# Designing a minibinder against a Sphingobacterium NPCBM/NEW2 domain-containing protein

Target sequence: MKIYRKELYAHAPSLYKFKLAKKWRKLKIRAALCDGAQKPEGIQFIIHGNGKILSSYNVKPNEQHLFDIDVTDIDDLELFTQDQTGNNYNAWSIWCTPCLIK

Starting 64-residue binder: QEIFDEDLAELAKSLTEVRDGNKKIKEAKVVSVRSEDNKTVAVLIVSTSDGDSYIFAFIAERDN

Predicted complex (target, then binder):
């Protein structure tokens, strides 16, 4: 097993909530699927700030997406993943390398 | 240059997970903080109400 310190495992559907307390300016975070995820239609990754969608992307197998978003006035950050079929079998999503920038 | 270890600890303490509607974060603790150049990495152990544990990291950077 890899020793991982940079990934937030998020088997869809998943929701992680953080309080940024308006202390940060930018979020950089990578979205990917685990090896072995069997969702050719992809998994939807959605970032909410203060109850509003800041960014979203549908990540497919063998793809990665870098979110690079302004969070300057954000207190409530939500990282949400959702499968698109209602069947979460093999819906293995990962938030990688979350980076907050002042 | 230090990047805001206290802010990362407060962020970690705020973590809440809602998965499959029912699992909740019982505790998130910073177990390691390492700073190099313009980056700080905080490693967290996250415990859930049903006894699972996770390890993940946040990176904090200072923007130029």
């Amino acid at each position: 097993m890899k020793i991982y310190r940079k990934e937030l495992y998020a088997h869809a559907p998943s929701l992680y909530k953080f309080k940024l307390a308006k202390k940060w300016r930018k979020l950089k975070i990578r979205a990917a699927l685990c090896d072995g995820a069997q969702k050719p239609e992809g998994i939807q990754f959605i970032i909410h700030g203060n109850g509003k969608i800041l960014s979203s992307y549908n990540v497919k197998p063998n793809e990665q997406h870098l979110f690079d978003i302004d969070v300057t006035d954000i207190d409530d950050l939500e990282l949400f993943t959702q499968d698109q079929t209602g069947n979460n079998y093999n819906a293995w999503s990962i938030w990688c390398t979350p980076c907050l920038i002042k | 240059q230090e990047i805001f270890d206290e802010d990362l600890a407060e962020l970690a303490k705020s973590l809440t997970e809602v998965r499959d509607g029912n699992k909740k974060i019982k505790e998130a603790k910073v177990v390691s903080v390492r700073s190099e150049d313009n980056k700080t990495v905080a490693v967290l152990i996250v415990s859930t109400s049903d006894g699972d544990s996770y390890i993940f990291a946040f990176i904090a950077e200072r923007d130029n």

All structures and outcomes here are computed predictions, not experimental measurements.

## Round 1: methionine in place of Glu17, leucine in place of Phe58

With these two binder mutations, predicted binding improved over the starting design, making this the baseline. Met17 packed on target Tyr16, which the glutamate had only grazed, plausibly because methionine suits an aromatic face. Leu58 kept the phenylalanine's contacts with target Phe18 and Pro98 but lost Leu100.

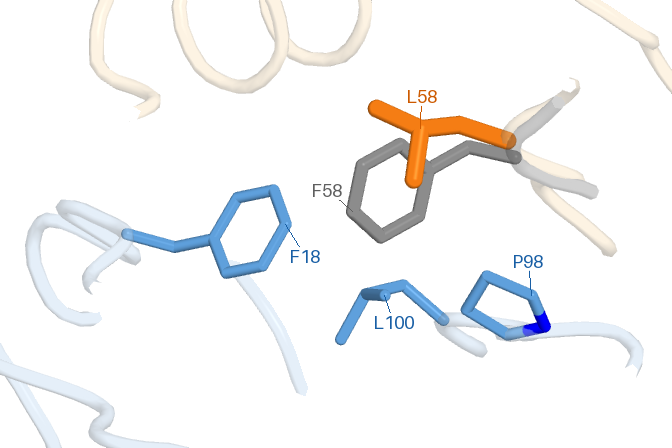
Leucine in place of Phe58 (old side chain gray, new orange), with target Phe18, Pro98 and Leu100 (blue). In every panel, a dashed line is a polar contact in that particular model; some don't hold up in repeat predictions, and the text doesn't count them.

## Round 2: leucine in place of Ala60, glutamate in place of Asp63

Incorporating both was predicted to boost affinity, and they were kept. Alanine had touched only target Trp24, whereas Leu60 also reached Leu100, probably filling that hydrophobic patch better. Glu63 preserved the salt bridge to target Arg25 and added a backbone hydrogen bond with Lys102.

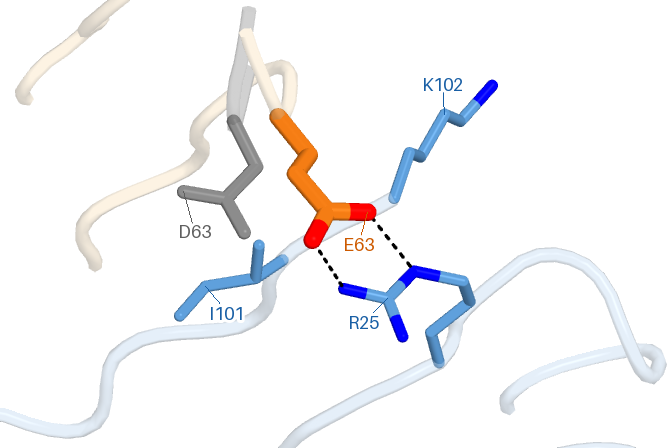
Glutamate in place of Asp63, with target Arg25, Ile101 and Lys102.

## Round 3: serine in place of Asp52, lysine in place of Arg62

This pair left predicted affinity as it was, and was dropped. Both positions were peripheral: Ser52 lost a glancing contact with target Lys2, and Lys62, like the arginine, only brushed target Lys102.

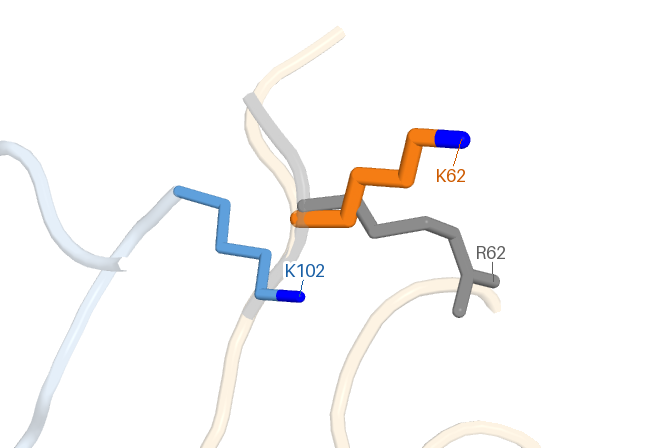
Lysine in place of Arg62, with target Lys102.

## Round 4: aspartate in place of Glu10, isoleucine in place of Val18

Predicted binding held steady, so the baseline stood. The shorter acid still paired with target Lys23. Ile18 kept the backbone hydrogen bond to target Leu15 and added packing there, without evident benefit.

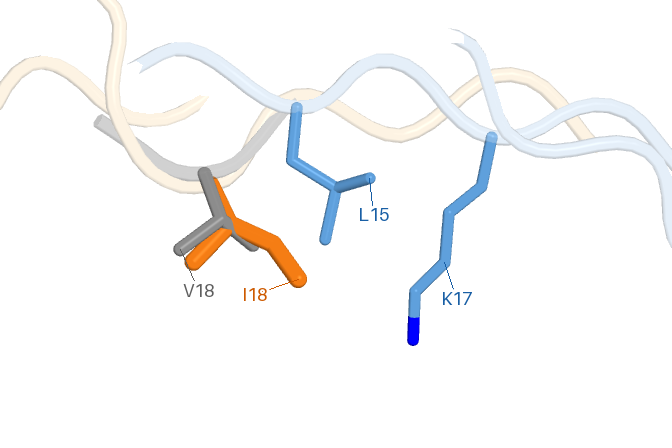
Isoleucine in place of Val18, with target Leu15 and Lys17.

## Round 5: leucine in place of Glu10, alanine in place of Ile59, asparagine in place of Leu60, leucine in place of Glu61

Together these were predicted to reduce affinity sharply, and were discarded. No reliable complex emerged. Binder residues 59 to 61 had lain along target Pro98 to Lys102, so stripping hydrophobic bulk from 59 and 60 may have undermined that strand pairing. Leu10 also removed the charge facing target Lys23.

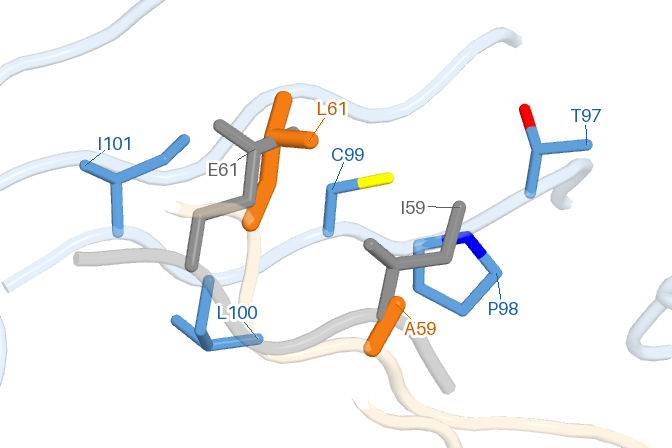
Leucine in place of Glu61 and alanine in place of Ile59, with target Thr97 through Ile101.

## Round 6: methionine in place of Ser53, aspartate in place of Ile55, phenylalanine in place of Glu61

Modelled affinity was essentially unchanged, and the set was dropped. Positions 53 and 55 lost backbone hydrogen bonds to target Lys2 and Tyr4, suggesting these were dispensable. Phe61 retained its backbone bonds to target Leu100 and Lys102, packing on Ile101 but no longer Cys99.

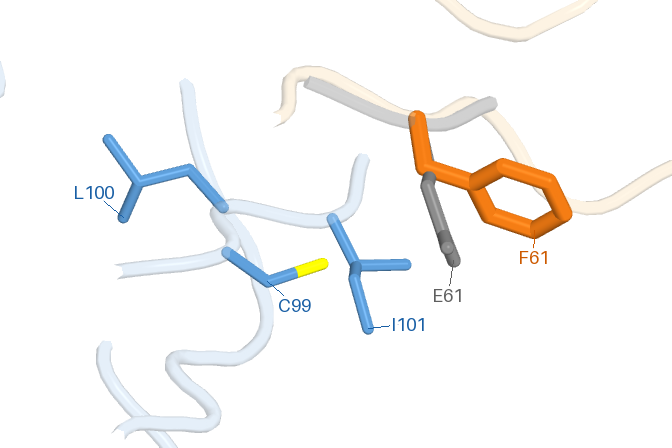
Phenylalanine in place of Glu61, with target Cys99, Leu100 and Ile101.

## Round 7: glutamate in place of Asp7, threonine in place of Val18, methionine in place of Tyr54, alanine in place of Ile55

Predicted binding improved, and all four entered the baseline. On the helix, Glu7 gave up target Lys23 but lay against Trp24 and Lys102, still salt-bridging the latter. Thr18 kept its backbone bond. Met54 and Ala55 let go of target Tyr4 and Ile3, while binder Ala57 gained a backbone bond to target Arg5. No single mutation could be credited.

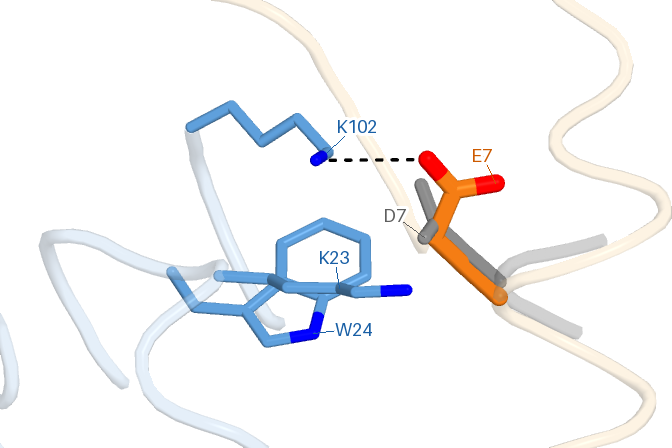
Glutamate in place of Asp7, with target Lys23, Trp24 and Lys102.

## Round 8: arginine in place of Leu11, alanine in place of Leu15, glycine in place of Ile59, lysine in place of Leu60

This combination was predicted to cut affinity severely, and was rejected. It gave no trustworthy pose. The three leucines had covered target Phe18, Trp24 and Leu100, an unlikely home for two positive charges, and glycine probably loosened the pairing strand.

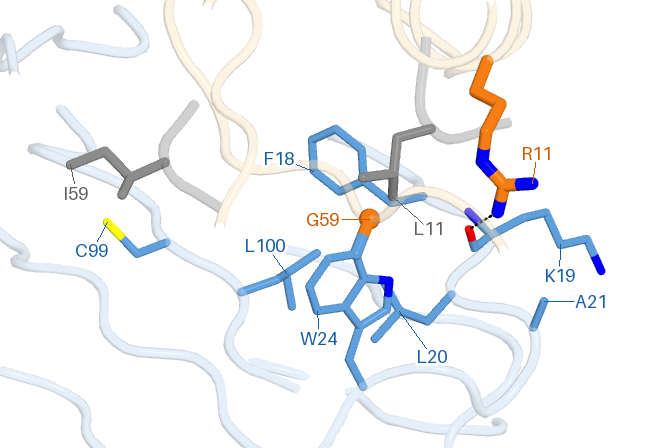
Arginine in place of Leu11 and glycine in place of Ile59, with target residues including Phe18, Trp24, Cys99 and Leu100.

## Round 9: tryptophan in place of Glu7, isoleucine in place of Leu11

These weakened predicted affinity greatly and were not kept. The binder could not be placed reliably. Tryptophan could not replace the salt bridge to target Lys102, and β-branched isoleucine may have fitted poorly where leucine had met target Trp24 and Leu100.

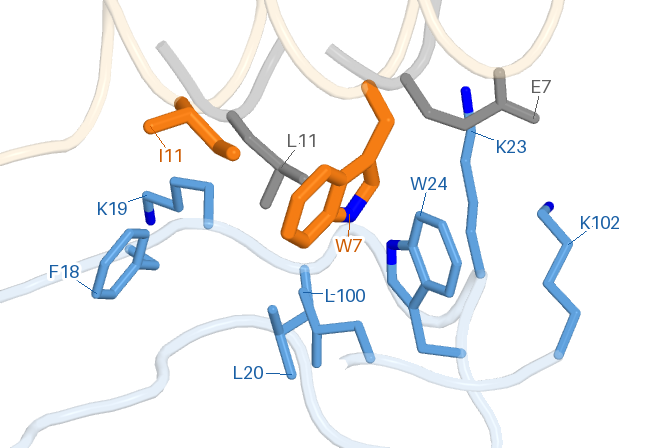
Tryptophan in place of Glu7 and isoleucine in place of Leu11, laid onto the earlier pose, with target residues including Trp24, Leu100 and Lys102.

## Round 10: tyrosine in place of Phe4, leucine in place of Ile59

Predicted binding deteriorated markedly, so the baseline stayed. Leu59 reproduced isoleucine's contacts, but Tyr4 kept only target Trp24, losing Lys102. Binder Glu7 lost its packing on both, and binder Glu10 its salt bridge to target Lys23. The added hydroxyl may have unsettled the helix, though leucine's weaker strand preference could also have mattered.

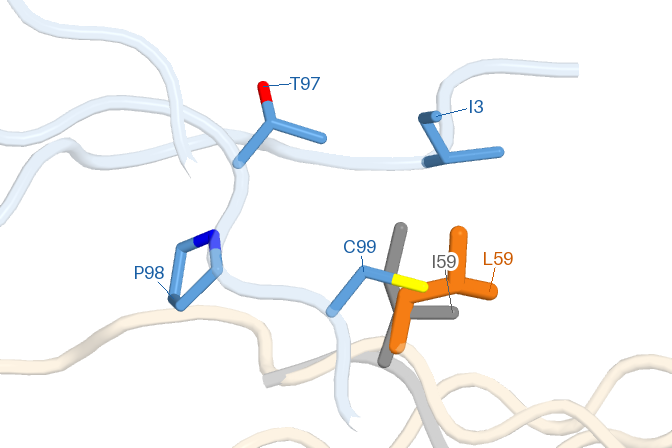
Leucine in place of Ile59, with target Ile3, Thr97, Pro98 and Cys99.

## Round 11: glutamine in place of Glu7, phenylalanine in place of Glu61

Incorporating these was predicted to reduce affinity greatly, and neither was kept. Gln7 still touched target Trp24 but lost its packing and salt bridge with Lys102. Phe61 made the same contacts as in round 6, where it had been tolerated, so the missing charge at position 7 was the likelier cause.

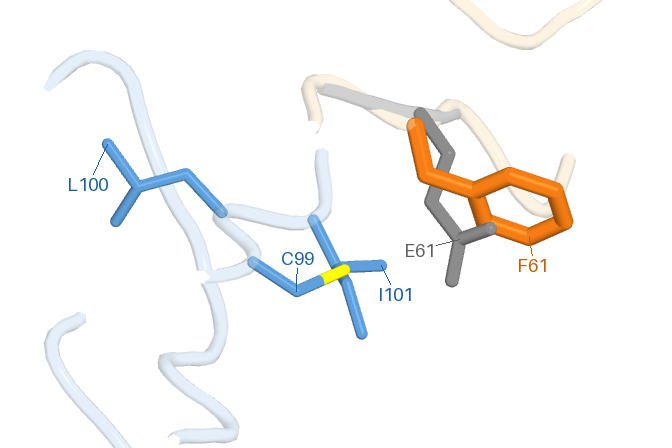
Phenylalanine in place of Glu61, with target Cys99, Leu100 and Ile101.

## Round 12: methionine in place of Glu10, alanine in place of Leu58

This pair left predicted affinity far weaker and was discarded. Met10 traded the salt bridge to target Lys23 for packing on Ala21. Ala58 scarcely reached target Pro98, probably leaving a gap where leucine had sat.

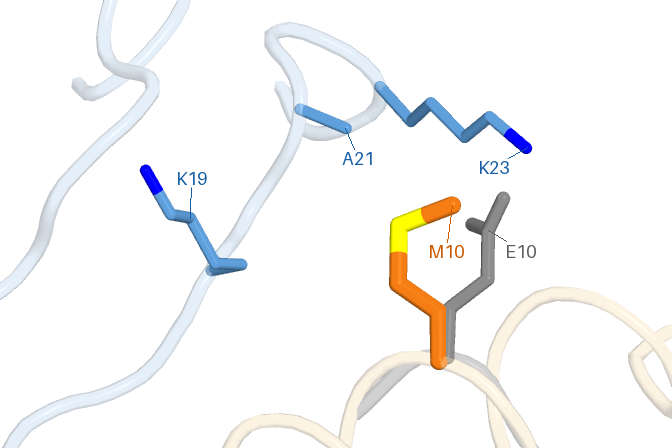
Methionine in place of Glu10, with target Lys19, Ala21 and Lys23.

## Round 13: asparagine in place of Leu11, glutamate in place of Asp20

Predicted binding held steady, and the baseline was retained. The binder shifted, with Asn11 leaving target Leu100 and hydrogen-bonding to the backbone of Lys23, while binder Leu8 replaced Phe4 against target Trp24 and Lys102. Glu20, where aspartate had made little contact, gained a backbone bond to target Leu15 and a salt bridge to Lys17, perhaps offsetting the losses.

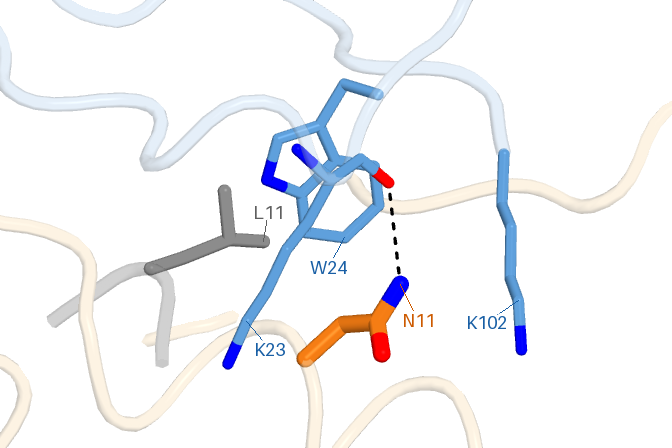
Asparagine in place of Leu11, the old binder laid onto the new pose, with target Lys23, Trp24 and Lys102.

## Round 14: arginine in place of Glu7, phenylalanine in place of Met17, aspartate in place of Glu63

These were predicted to lower affinity drastically, and were rejected. No dependable pose remained. Arginine reversed the charge facing target Lys102, a plausible cause, although the changes beside target Tyr16 and Arg25 could not be excluded.

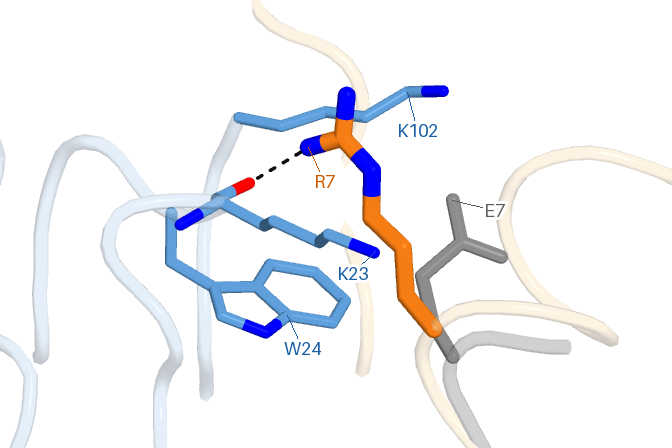
Arginine in place of Glu7, with target Lys23, Trp24 and Lys102.

## Round 15: serine in place of Leu11, isoleucine in place of Thr16

Predicted affinity weakened, and the pair was dropped. The binder shifted again: Ser11 left target Leu100 and hydrogen-bonded to Lys102, while Ile16 moved its backbone pairing from target Lys17 to Lys19. Unlike round 13, the new contacts apparently did not compensate.

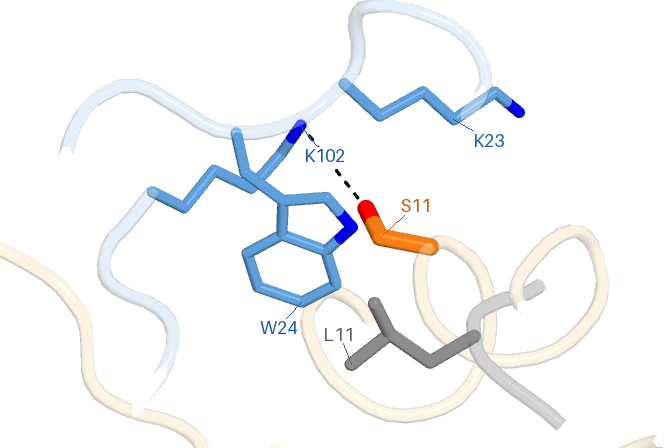
Serine in place of Leu11, the old binder laid onto the new pose, with target Lys23, Trp24 and Lys102.

## Round 16: alanine in place of Glu10, glutamine in place of Arg19

Modelled binding stayed level, so neither was adopted. Ala10 lost the salt bridge to target Lys23. Gln19 packed on target Ala10 and His11 and hydrogen-bonded to the latter's backbone, where arginine had only skimmed the surface. Either the effects cancelled or both were small.

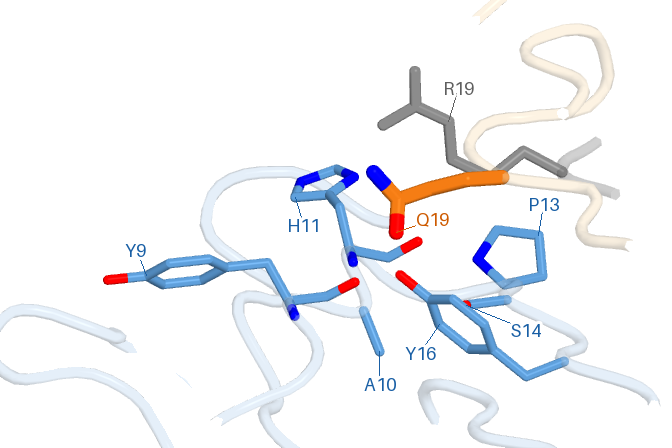
Glutamine in place of Arg19, with target residues including Ala10, His11 and Pro13.

## Round 17: glutamate in place of Arg19, leucine in place of Thr48, isoleucine in place of Glu61

Incorporating these was predicted to raise affinity, and all were carried forward. Glu19 engaged target Ala10 and His11 as glutamine had, and position 48 remained out of contact. Ile61 kept glutamate's contacts, but probably better suited both the strand and the nonpolar target Cys99 and Ile101. Binder Phe56 also gained packing on target Glu7 and Phe18, though binder Ala57 lost its backbone bond.

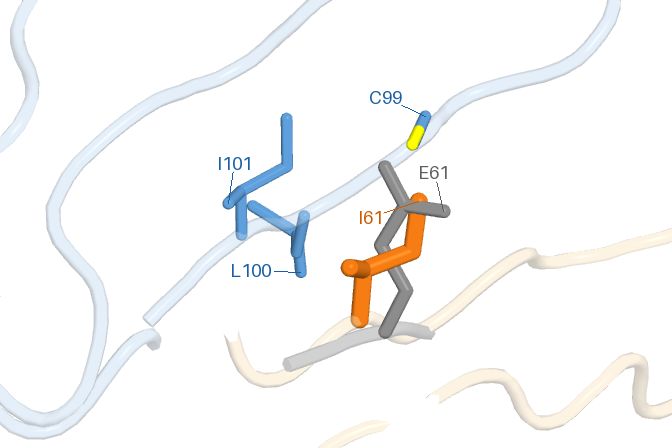
Isoleucine in place of Glu61, with target Cys99, Leu100 and Ile101.

## Round 18: glutamate in place of Thr16, lysine in place of Ser53

These left predicted affinity about the same and were not adopted. Glu16 kept the backbone bond to target Lys17, which needs no particular side chain, and Lys53 merely brushed target Lys2 through Arg5.

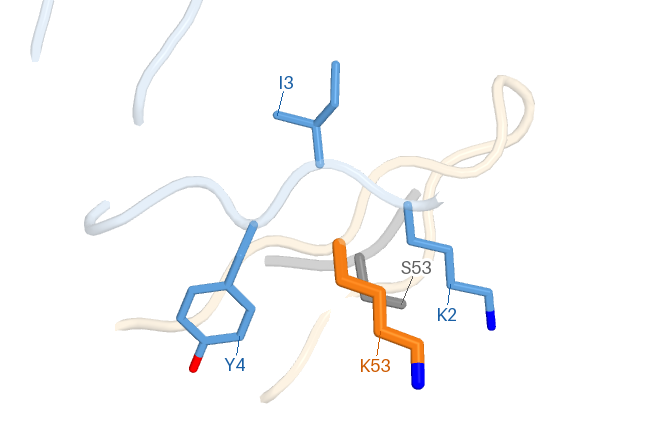
Lysine in place of Ser53, with target Lys2, Ile3 and Tyr4.

## Round 19: leucine in place of Ile3, glutamate in place of Ile45

Predicted binding deteriorated, and the baseline stood. Neither isoleucine had held a lasting target contact. Glu45 gained a hydrogen bond to target Tyr4, while binder Glu7 lost its packing on target Lys102. The contacts did not clearly explain the decline.

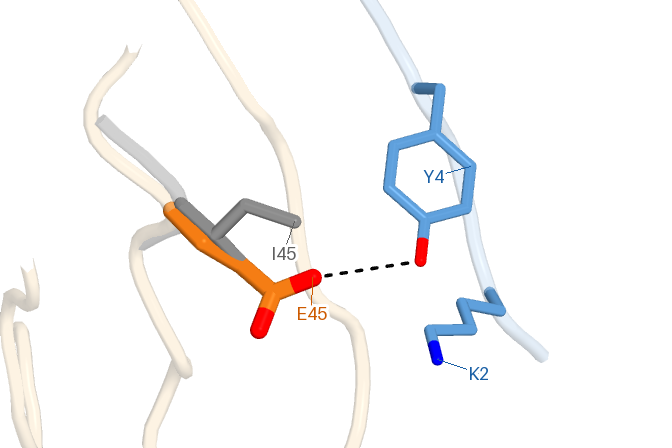
Glutamate in place of Ile45, with target Lys2 and Tyr4.

## The final design and what the target wants

The best design came from round 17 and combined the mutations of rounds 1, 2, 7 and 17. Its interface was confidently modelled, and its predicted binding was far better than at the start.

Final binder: QEIFDEELAELAKSLTMTEDGNKKIKEAKVVSVRSEDNKTVAVLIVSLSDGDSMAFALILIREN

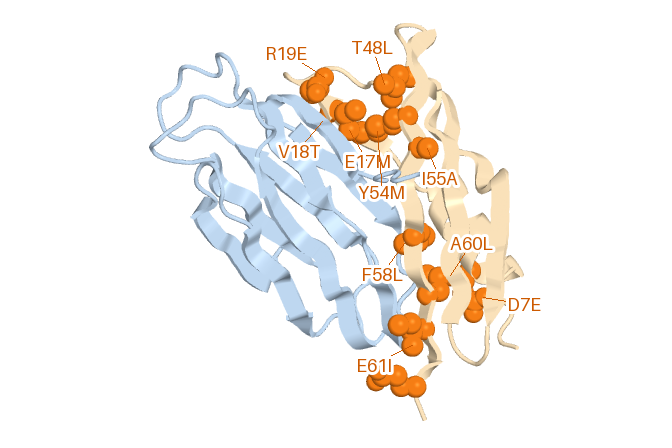
The final complex, target pale blue and binder pale orange, with side chains that differ from the start as orange spheres.

The predictions favored a binder that paired backbones with two stretches of the target: binder residues 16 to 20 along target Pro13 to Lys17, and 59 to 63 along Pro98 to Lys102. Between them, target Phe18, Trp24, Pro98 and Leu100 called for hydrophobic cover, supplied by binder Phe4, Leu11, Leu15, Phe56, Leu58 and Leu60. Binder Ile59 and Ile61 suited target Cys99 and Ile101, and binder Met17 suited target Tyr16.

Around that core, the predictions favored acids facing basic target residues, most clearly binder Glu7 against target Lys102, with binder Glu63 against target Arg25. The acid at binder position 10 appeared less essential, and positions 52, 53 and 62 tolerated the changes tried.

The things to avoid, inferred from combined mutations, were removing the negative charge at binder position 7, shrinking 58 or 59, and making 60 polar. Polar residues at 11 accompanied a shifted or lost pose, and even the conservative pair at 4 and 59 was predicted to be costly.